Edits to a minibinder against a phospholipid transport protein

The target is the phospholipid transport system transporter-binding protein from Burkholderiales.

Target sequence: METVRKQTVNAPRAEKPAAADLGPEAAPLADAPVQAQMLVLPTRLVHEDAQACLRMLTQGLQHGTQPKDVPVVADASALSRFDSSALAVLLACRREASAVGRRFVVRGLHPRLAGLAGLYGVSALLPAG

Starting binder: SLEKELRRYLAEFAIAEFFGVFPPEPYIEEYREMAGGVSAEEVEKAIKEAMKIFKKIEKEYLN

A model of the two together, with the target as the first chain:
């Protein structure tokens, strides 16, 4: 019963089956639920939150249910209270995605946190997407 | 460049170790292989030095 609908973590758009009648063209249509696997970061991510947050974010990656070409997207747009633990969690998510052969990108990273990543020299490991 | 990759790899480990995000892991062999066989003790020393630097950076940057 609950299986009839996917999680619509990024359903801000026409995820409805629009243009599904493009059958003559071999051009694939992107299905929103399987286009990206979203890891949604919380509003607060500081040292005491880090291990529990990481465990929660990565449990789906460990089961490997998504195709390898479906990117992992860390959505940091709500993240507004943080310390360096937020970077550590993001880097660990990247390593988990890499371990299963999947691409990793970050969306909505707070400018101060992005600046800190630059000061640590790890910006290239957290590409925007 | 290889040197840039080694610095990023070391920084990633130092951040994770310093902030206690994932359990200690023996990534030392990966780093030593990339860096041409440096000893495990040299790697641990480099990590500890990076952690001191990152602690100062965080204190100054976020406060």
């Amino acid at each position: 019963m609950e299986t009839v609908r996917k999680q619509t973590v990024n359903a801000p758009r026409a995820e409805k089956p629009a243009a599904a009648d493009l059958g003559p063209e071999a051009a694939p249509l992107a299905d929103a639920p399987v286009q990206a696997q979203m890891l949604v970061l919380p509003t607060r991510l500081v040292h005491e939150d880090a291990q529990a947050c990481l465990r929660m974010l990565t449990q789906g990656l460990q089961h490997g249910t998504q195709p390898k070409d479906v990117p992992v997207v860390a959505d940091a747009s709500a993240l507004s209270r943080f310390d360096s633990s937020a970077l550590a969690v993001l880097l660990a998510c990247r390593r988990e995605a890499s371990a299963v052969g999947r691409r990793f990108v970050v969306r909505g990273l707070h400018p101060r946190l992005a600046g800190l990543a630059g000061l640590y020299g790890v910006s290239a490991l957290l590409p925007a997407g | 460049s290889l040197e840039k990759e080694l610095r990023r790899y070391l920084a990633e480990f130092a951040i994770a170790e310093f902030f206690g995000v994932f359990p200690p892991e023996p990534y030392i062999e990966e780093y030593r292989e990339m860096a041409g066989g440096v000893s495990a003790e040299e790697v641990e020393k480099a990590i500890k030095e990076a952690m001191k630097i990152f602690k100062k950076i965080e204190k100054e940057y976020l406060n």

Structures and outcomes alike are computed, so each verdict rests on a prediction and not on an assay.

1. With E12Y, the binder is predicted to grip the target worse. Glu12, on binder helix 1, forms salt bridges with the target's Arg94 and Arg95 and lies against Leu91 and Leu125. The mutant cannot be placed reliably, but losing a negative charge beside these arginines is a likely cause. The starting design remains the baseline.

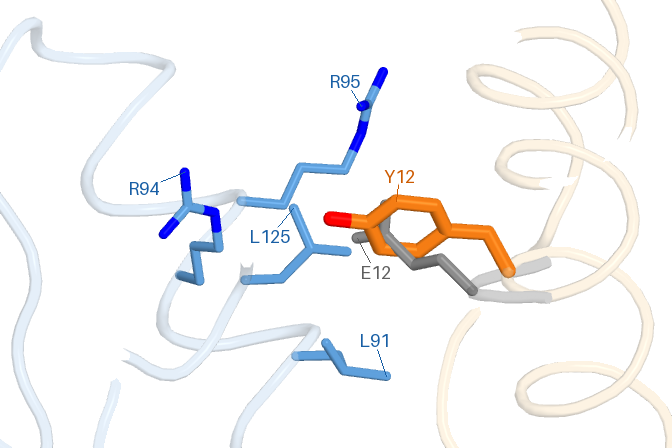
E12Y beside target Leu91, Arg94, Arg95 and Leu125, with the old side chain in gray, the new one in orange and target residues in blue. Here and below, any dashes link polar atoms that lie close in one sampled model; the text counts only contacts that most of the models share.

2. The I57A mutant, modelled in complex with the target, seems a weaker binder. Ile57, on binder helix 3, rests against the target's Leu119 and Tyr120. There is no trustworthy pose for the mutant, though a methyl group is presumably too short to cover that hydrophobic surface. Ile57 stays.

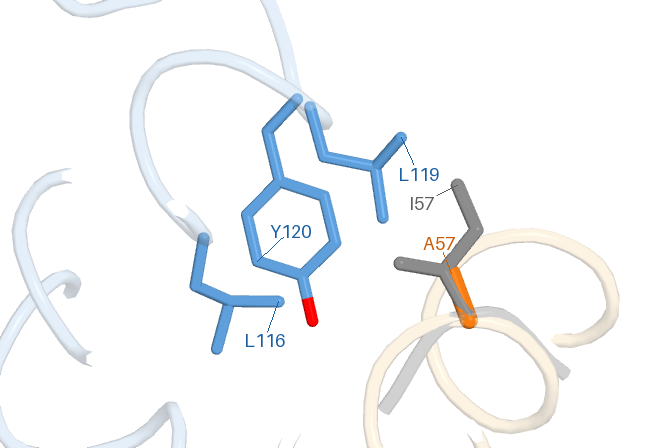
I57A with target Leu116, Leu119 and Tyr120.

3. With F19H, predicted binding improves greatly. Phe19, on binder helix 1, sits against the target's Ser84 and Ser85 and hydrogen-bonds to His47 through its backbone. Histidine hydrogen-bonds to His47, Ser84 and the Ser85 backbone, and adds packing against His47 and Ala88. A ring that can donate and accept hydrogen bonds probably suits this polar site better than a phenyl group. Among other adjustments, the backbone of binder Phe54 gains a hydrogen bond to target Tyr120. F19H joins the baseline.

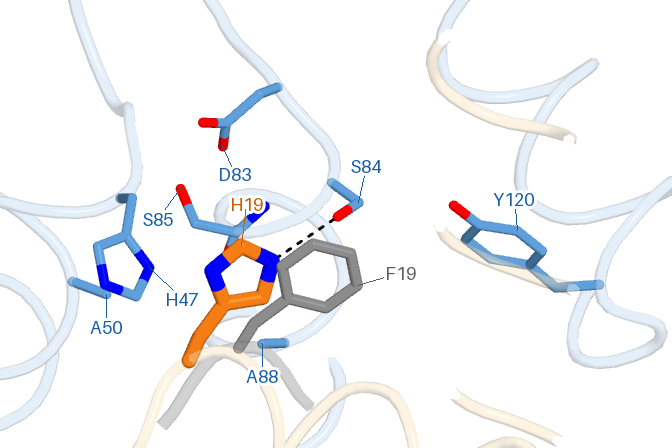
F19H among target His47, Ser84, Ser85 and Ala88.

4. Judged against the baseline, the E58A mutant's predicted hold is far looser. Glu58, on binder helix 3, hydrogen-bonds to both the side chain and backbone of target Ser84, despite the like charge of Asp83 nearby. Alanine offers only a backbone hydrogen bond to target Tyr120, and binder Tyr61 loses some contacts too. The bonds to Ser84 apparently outweigh any repulsion. Glu58 is kept.

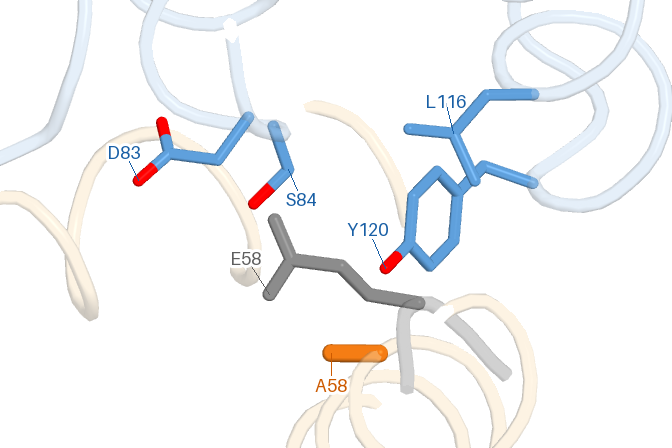
E58A with target Asp83, Ser84, Leu116 and Tyr120.

5. With F18L, the binder is expected to grip better. Both phenylalanine and leucine at this helix 1 position only graze the target's His47. Binder Ile15 regains a contact with target Leu91, but it also does so in E58A, so the contacts do not really explain the gain. F18L is carried forward.

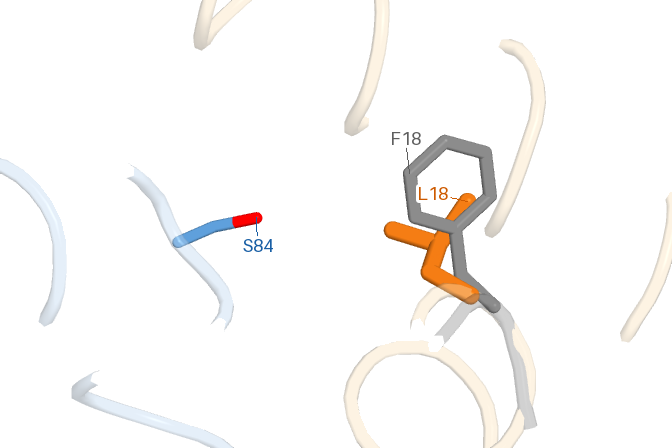
F18L near target Ser84, with the old binder laid onto the new pose.

6. Modelled on the target, the Y61M mutant seems no different as a binder. Tyr61, on binder helix 3, lies across the target's Arg112, Gly115, Leu116 and Leu119, with a backbone hydrogen bond to Arg112. Methionine gives up Arg112 and keeps the rest, suggesting that this contact is dispensable. The baseline keeps Tyr61.

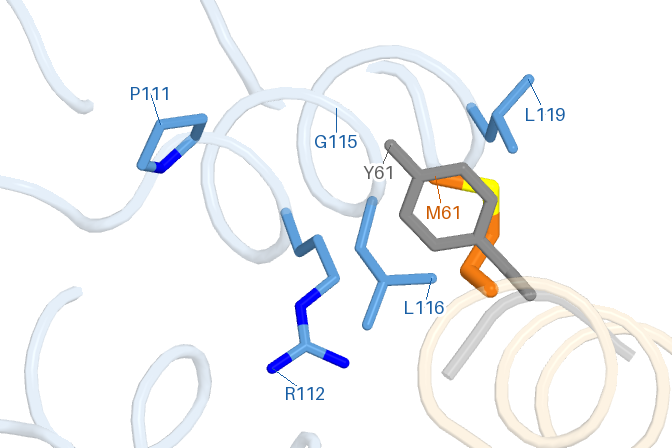
Y61M with target Arg112, Gly115, Leu116 and Leu119.

7. With H19Q, G20Q and M34G together, predicted binding weakens sharply. In the baseline, His19 makes its hydrogen bonds, the backbone of loop residue Gly20 bonds to target Gln51, and Met34 on helix 2 has no lasting target contact. The mutant has no dependable pose. Losing the imidazole, restricting the loop or destabilizing helix 2 with glycine could each contribute, and none can be singled out. All are dropped.

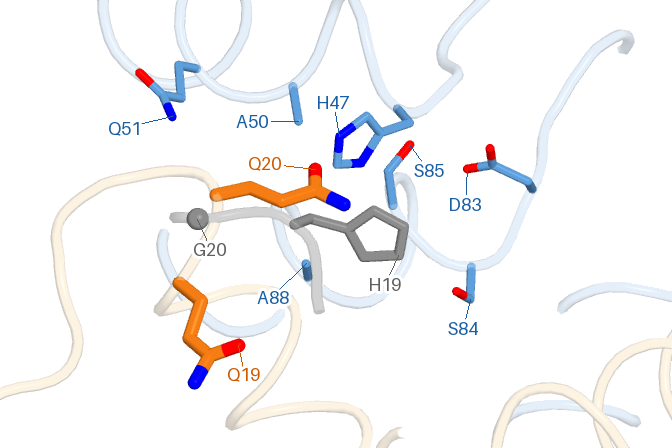
H19Q and G20Q near target His47, Gln51, Ser84 and Ser85, with the mutant laid onto the earlier design's pose.

8. Against the baseline, the mutant combining H19F, M34K and Y61I has a far looser computed hold. Phe19 still lies on the target's Ser84 and Ser85 but lacks histidine's side-chain hydrogen bonds. Ile61 retains only target Leu116 and Leu119, while Lys34, like methionine, makes no stable contact. Binder Gly20 also loses its bond to target Gln51. This mutant alone cannot apportion the loss, and none of its edits is kept.

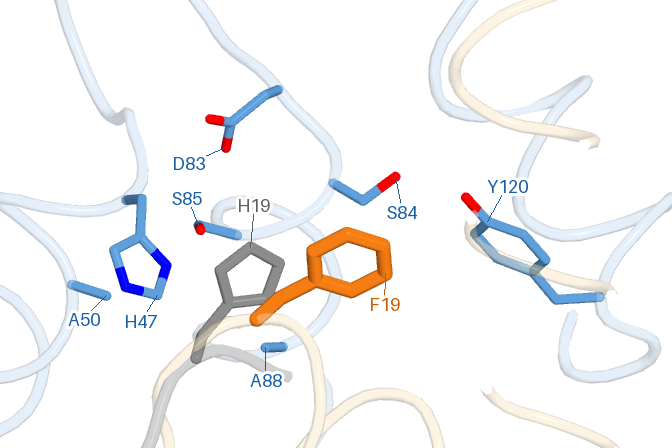
H19F in the combined mutant, with target His47, Ser84, Ser85 and Tyr120.

9. With Y61I alone, the binder is predicted to grip about the same. Isoleucine keeps the backbone hydrogen bond to target Arg112 and the packing against Leu116 and Leu119, but no longer lies against Arg112 or Gly115. The aromatic ring appears unnecessary, and this edit by itself is unlikely to explain the previous loss. The baseline is unchanged.

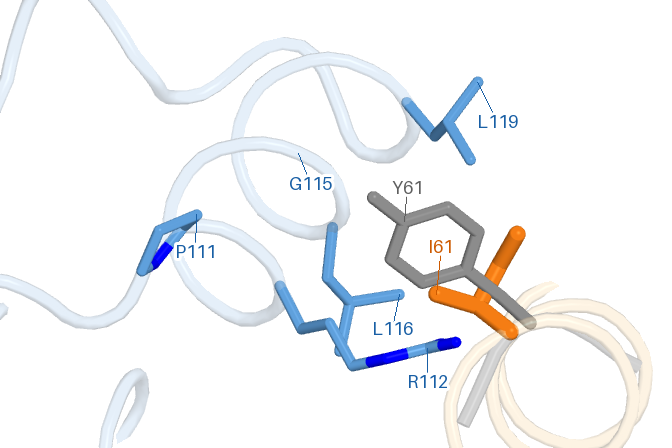
Y61I with target Arg112, Gly115, Leu116 and Leu119.

10. The single H19F mutant, modelled in the complex, seems a far weaker binder. Phenylalanine touches the target's Ser84, Ser85 and Tyr120, but its ring cannot hydrogen-bond to His47 or Ser84. Binder Ile15, Phe54 and Glu58 also lose contacts. This reversal is enough to produce a large loss like that of mutant 8, which supports the importance of the polar ring. His19 stays.

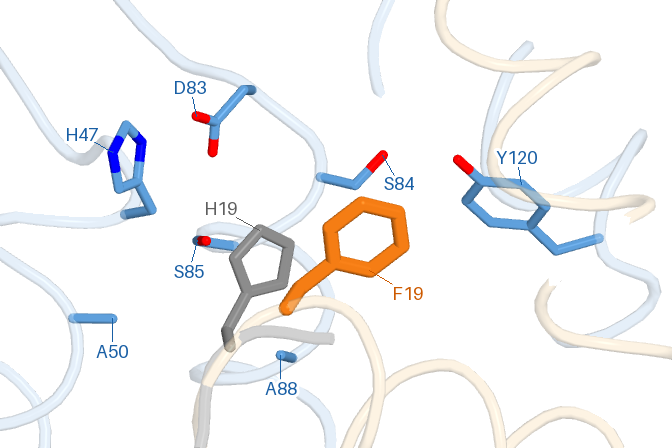
H19F alone, with target His47, Ser84, Ser85 and Tyr120.

11. With A16Y, predicted binding holds steady. Ala16, on binder helix 1, just brushes target Ala88, whereas tyrosine reaches Leu91 and Ala92 and hydrogen-bonds to the Leu91 backbone. The pose shifts, bringing binder Pro24 against target Arg95 and Glu96, while binder Glu12 loses its packing against Arg95. The gains and the rearrangement may cancel. The edit is not kept.

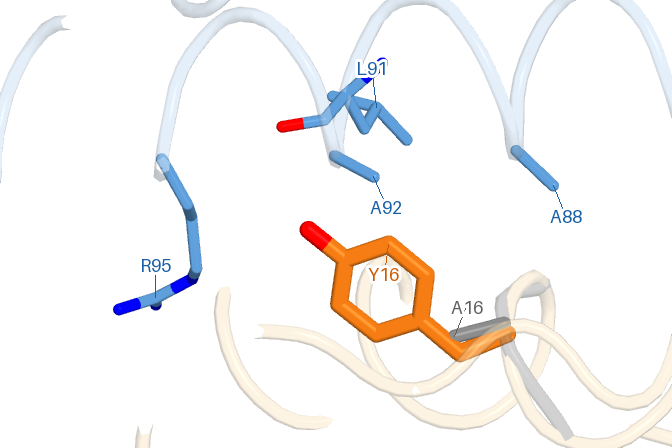
A16Y with target Ala88, Leu91, Ala92 and Arg95.

12. Judged against the baseline, the Y9L mutant's predicted hold is firmer. Tyrosine and leucine at this helix 1 position both make only glancing contact with target Arg95. Binder Phe13 now settles against that arginine, but this need not be the cause, and the contacts leave the gain largely unexplained. Y9L enters the baseline.

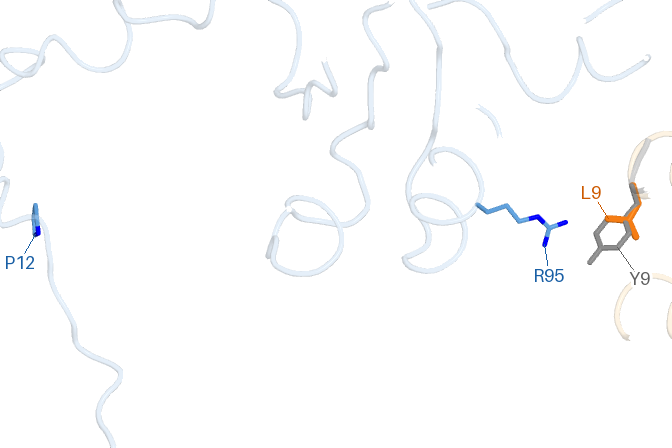
Y9L with target Pro12 and Arg95.

13. With F22K, the binder is expected to grip about as well as before. Neither phenylalanine nor lysine at this loop position engages the target consistently. Binder Phe13 loses its new contact with target Arg95 at no evident cost, so that contact probably matters little. The baseline retains Phe22.

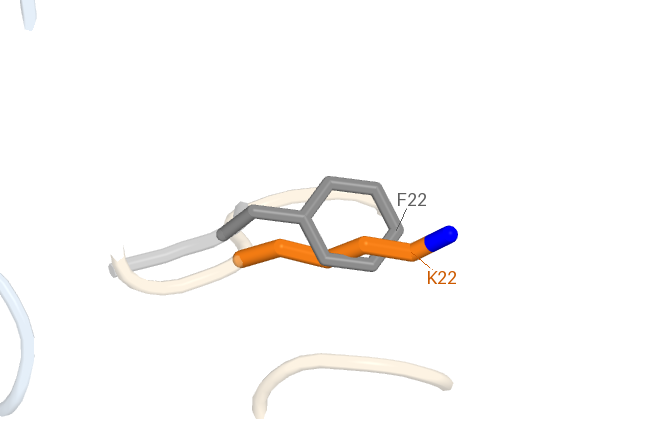
F22K, with no target residue close enough to be drawn.

14. In the modelled complex, the Y61N mutant seems neither stronger nor weaker. Asparagine keeps only the backbone hydrogen bond to target Arg112 and the packing against Leu119. That a small polar residue serves as well suggests that tyrosine's broad coverage adds little. The edit is set aside.

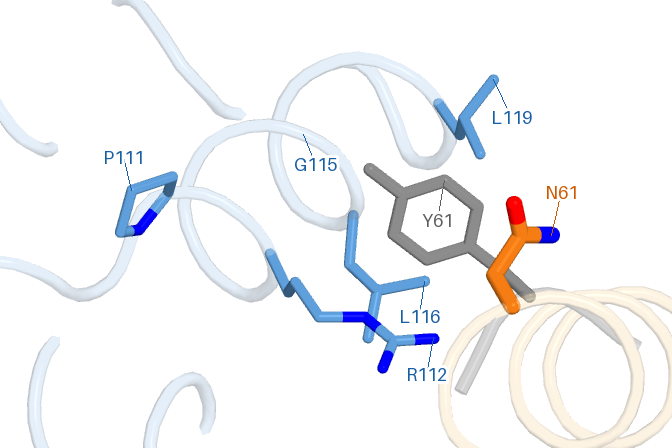
Y61N with target Arg112, Gly115, Leu116 and Leu119.

15. With P24R, computed binding holds steady. Pro24, on binder helix 2, scarcely reaches the target's Glu96. Arginine could in principle pair with that glutamate, but it forms no persistent contact and presumably stays in solvent. Pro24 remains.

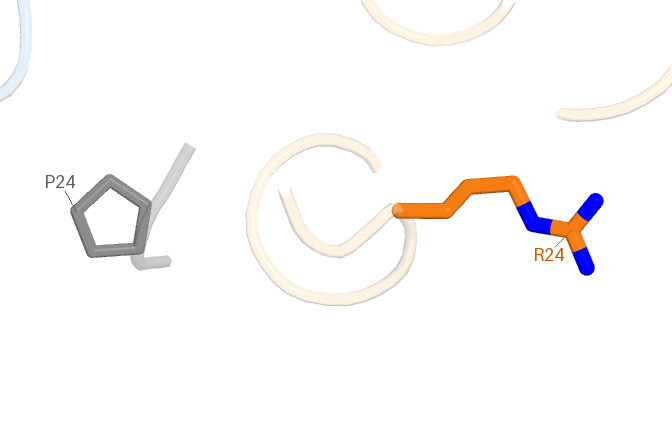
P24R, with the old binder laid onto the new pose and no target residue near enough to be drawn.

16. Compared with the baseline, the Y61R mutant's predicted hold is neither firmer nor looser. Like asparagine, arginine preserves the backbone bond to target Arg112 and the contact with Leu119 while shedding tyrosine's other packing. Even a positive charge seems tolerated here, perhaps because the flexible side chain can avoid the target's arginine. The baseline stands.

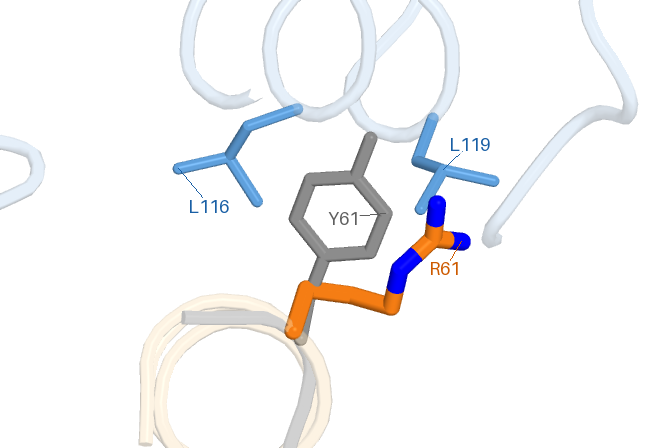
Y61R with target Leu116 and Leu119, the old binder laid onto the new pose.

17. With H19Y, the binder is predicted to grip far worse. Tyrosine lies against the target's Ser84 and Ser85 but makes none of histidine's hydrogen bonds. Nearby packing also suffers, as binder Ile15 leaves target Leu87 and binder Val21 leaves target Leu54. A hydroxyl at the tip of a larger ring is probably misplaced to stand in for the imidazole nitrogens. His19 is kept.

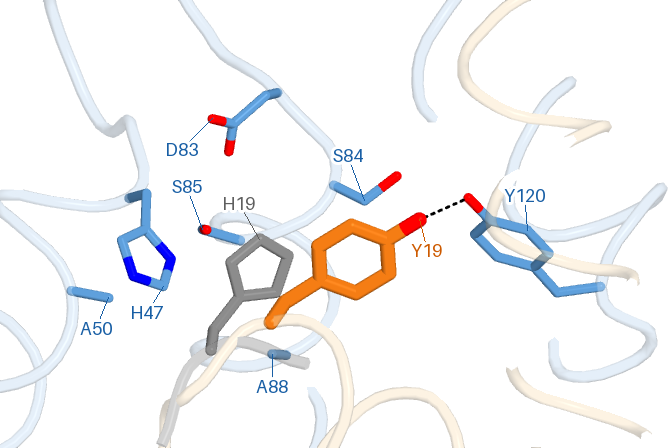
H19Y among target His47, Ser84, Ser85 and Ala88.

18. The mutant carrying R8E, A16V and F22L, modelled with the target, seems a stronger binder. On helix 1, Arg8 touches the target's Val122, Ala124 and Leu125, whereas Glu8 keeps only Leu125. Val16 skims target Ala88, as alanine does, and also Leu91. In the loop, Leu22 packs against target Ala92 and Arg95, where phenylalanine has no steady partner, and binder Phe13 leaves Arg95. The new leucine packing is a plausible contributor, but no mutant isolates it. All three edits are kept.

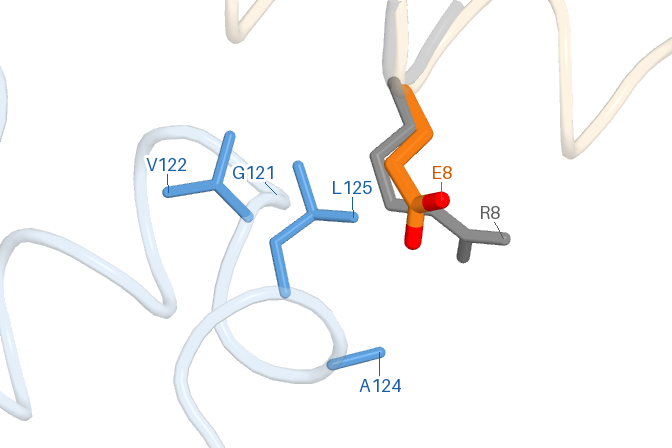
R8E with target Gly121, Val122, Ala124 and Leu125.

The best design overall is mutant 18, which carries R8E, Y9L, A16V, F18L, F19H and F22L. It is predicted to bind far better than the start, and its interface is modelled with confidence.

Final binder: SLEKELRELLAEFAIVELHGVLPPEPYIEEYREMAGGVSAEEVEKAIKEAMKIFKKIEKEYLN

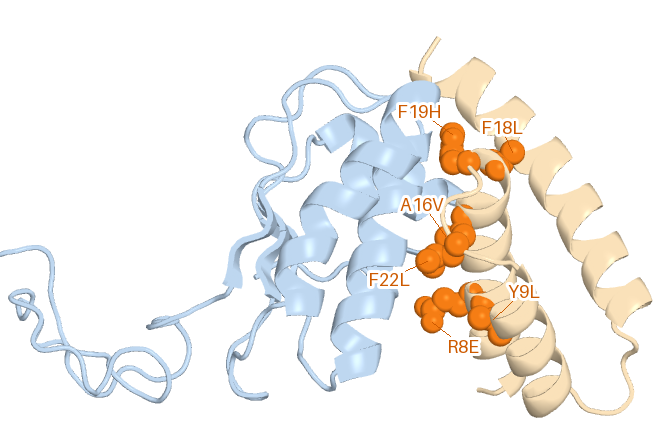
The whole final complex, with the target in pale blue, the binder in pale orange and side chains that differ from the start as orange spheres.

For this target, the predictions most clearly favor well-placed hydrogen bonding around its Ser84. Binder position 19 wants histidine, which also reaches target His47 and Ser85, and position 58 favors glutamate despite the nearby target Asp83. At binder position 12, glutamate suits the target's Arg94 and Arg95.

Hydrophobic side chains supply much of the rest. Binder Ile57 covers target Leu119 and Tyr120, while binder Ile15, Val21 and Phe54 add packing, though no edit tests them. Leucine is favored over the original aromatics at peripheral positions 9 and 18, for unclear reasons, and Glu8, Val16 and Leu22 are supported only as a set. Position 61 accepts aliphatic, polar and basic side chains, however extensive tyrosine's contacts look. The predictions argue against phenylalanine or tyrosine at 19, tyrosine in place of the acid at 12, and trimming 57 or 58 to alanine.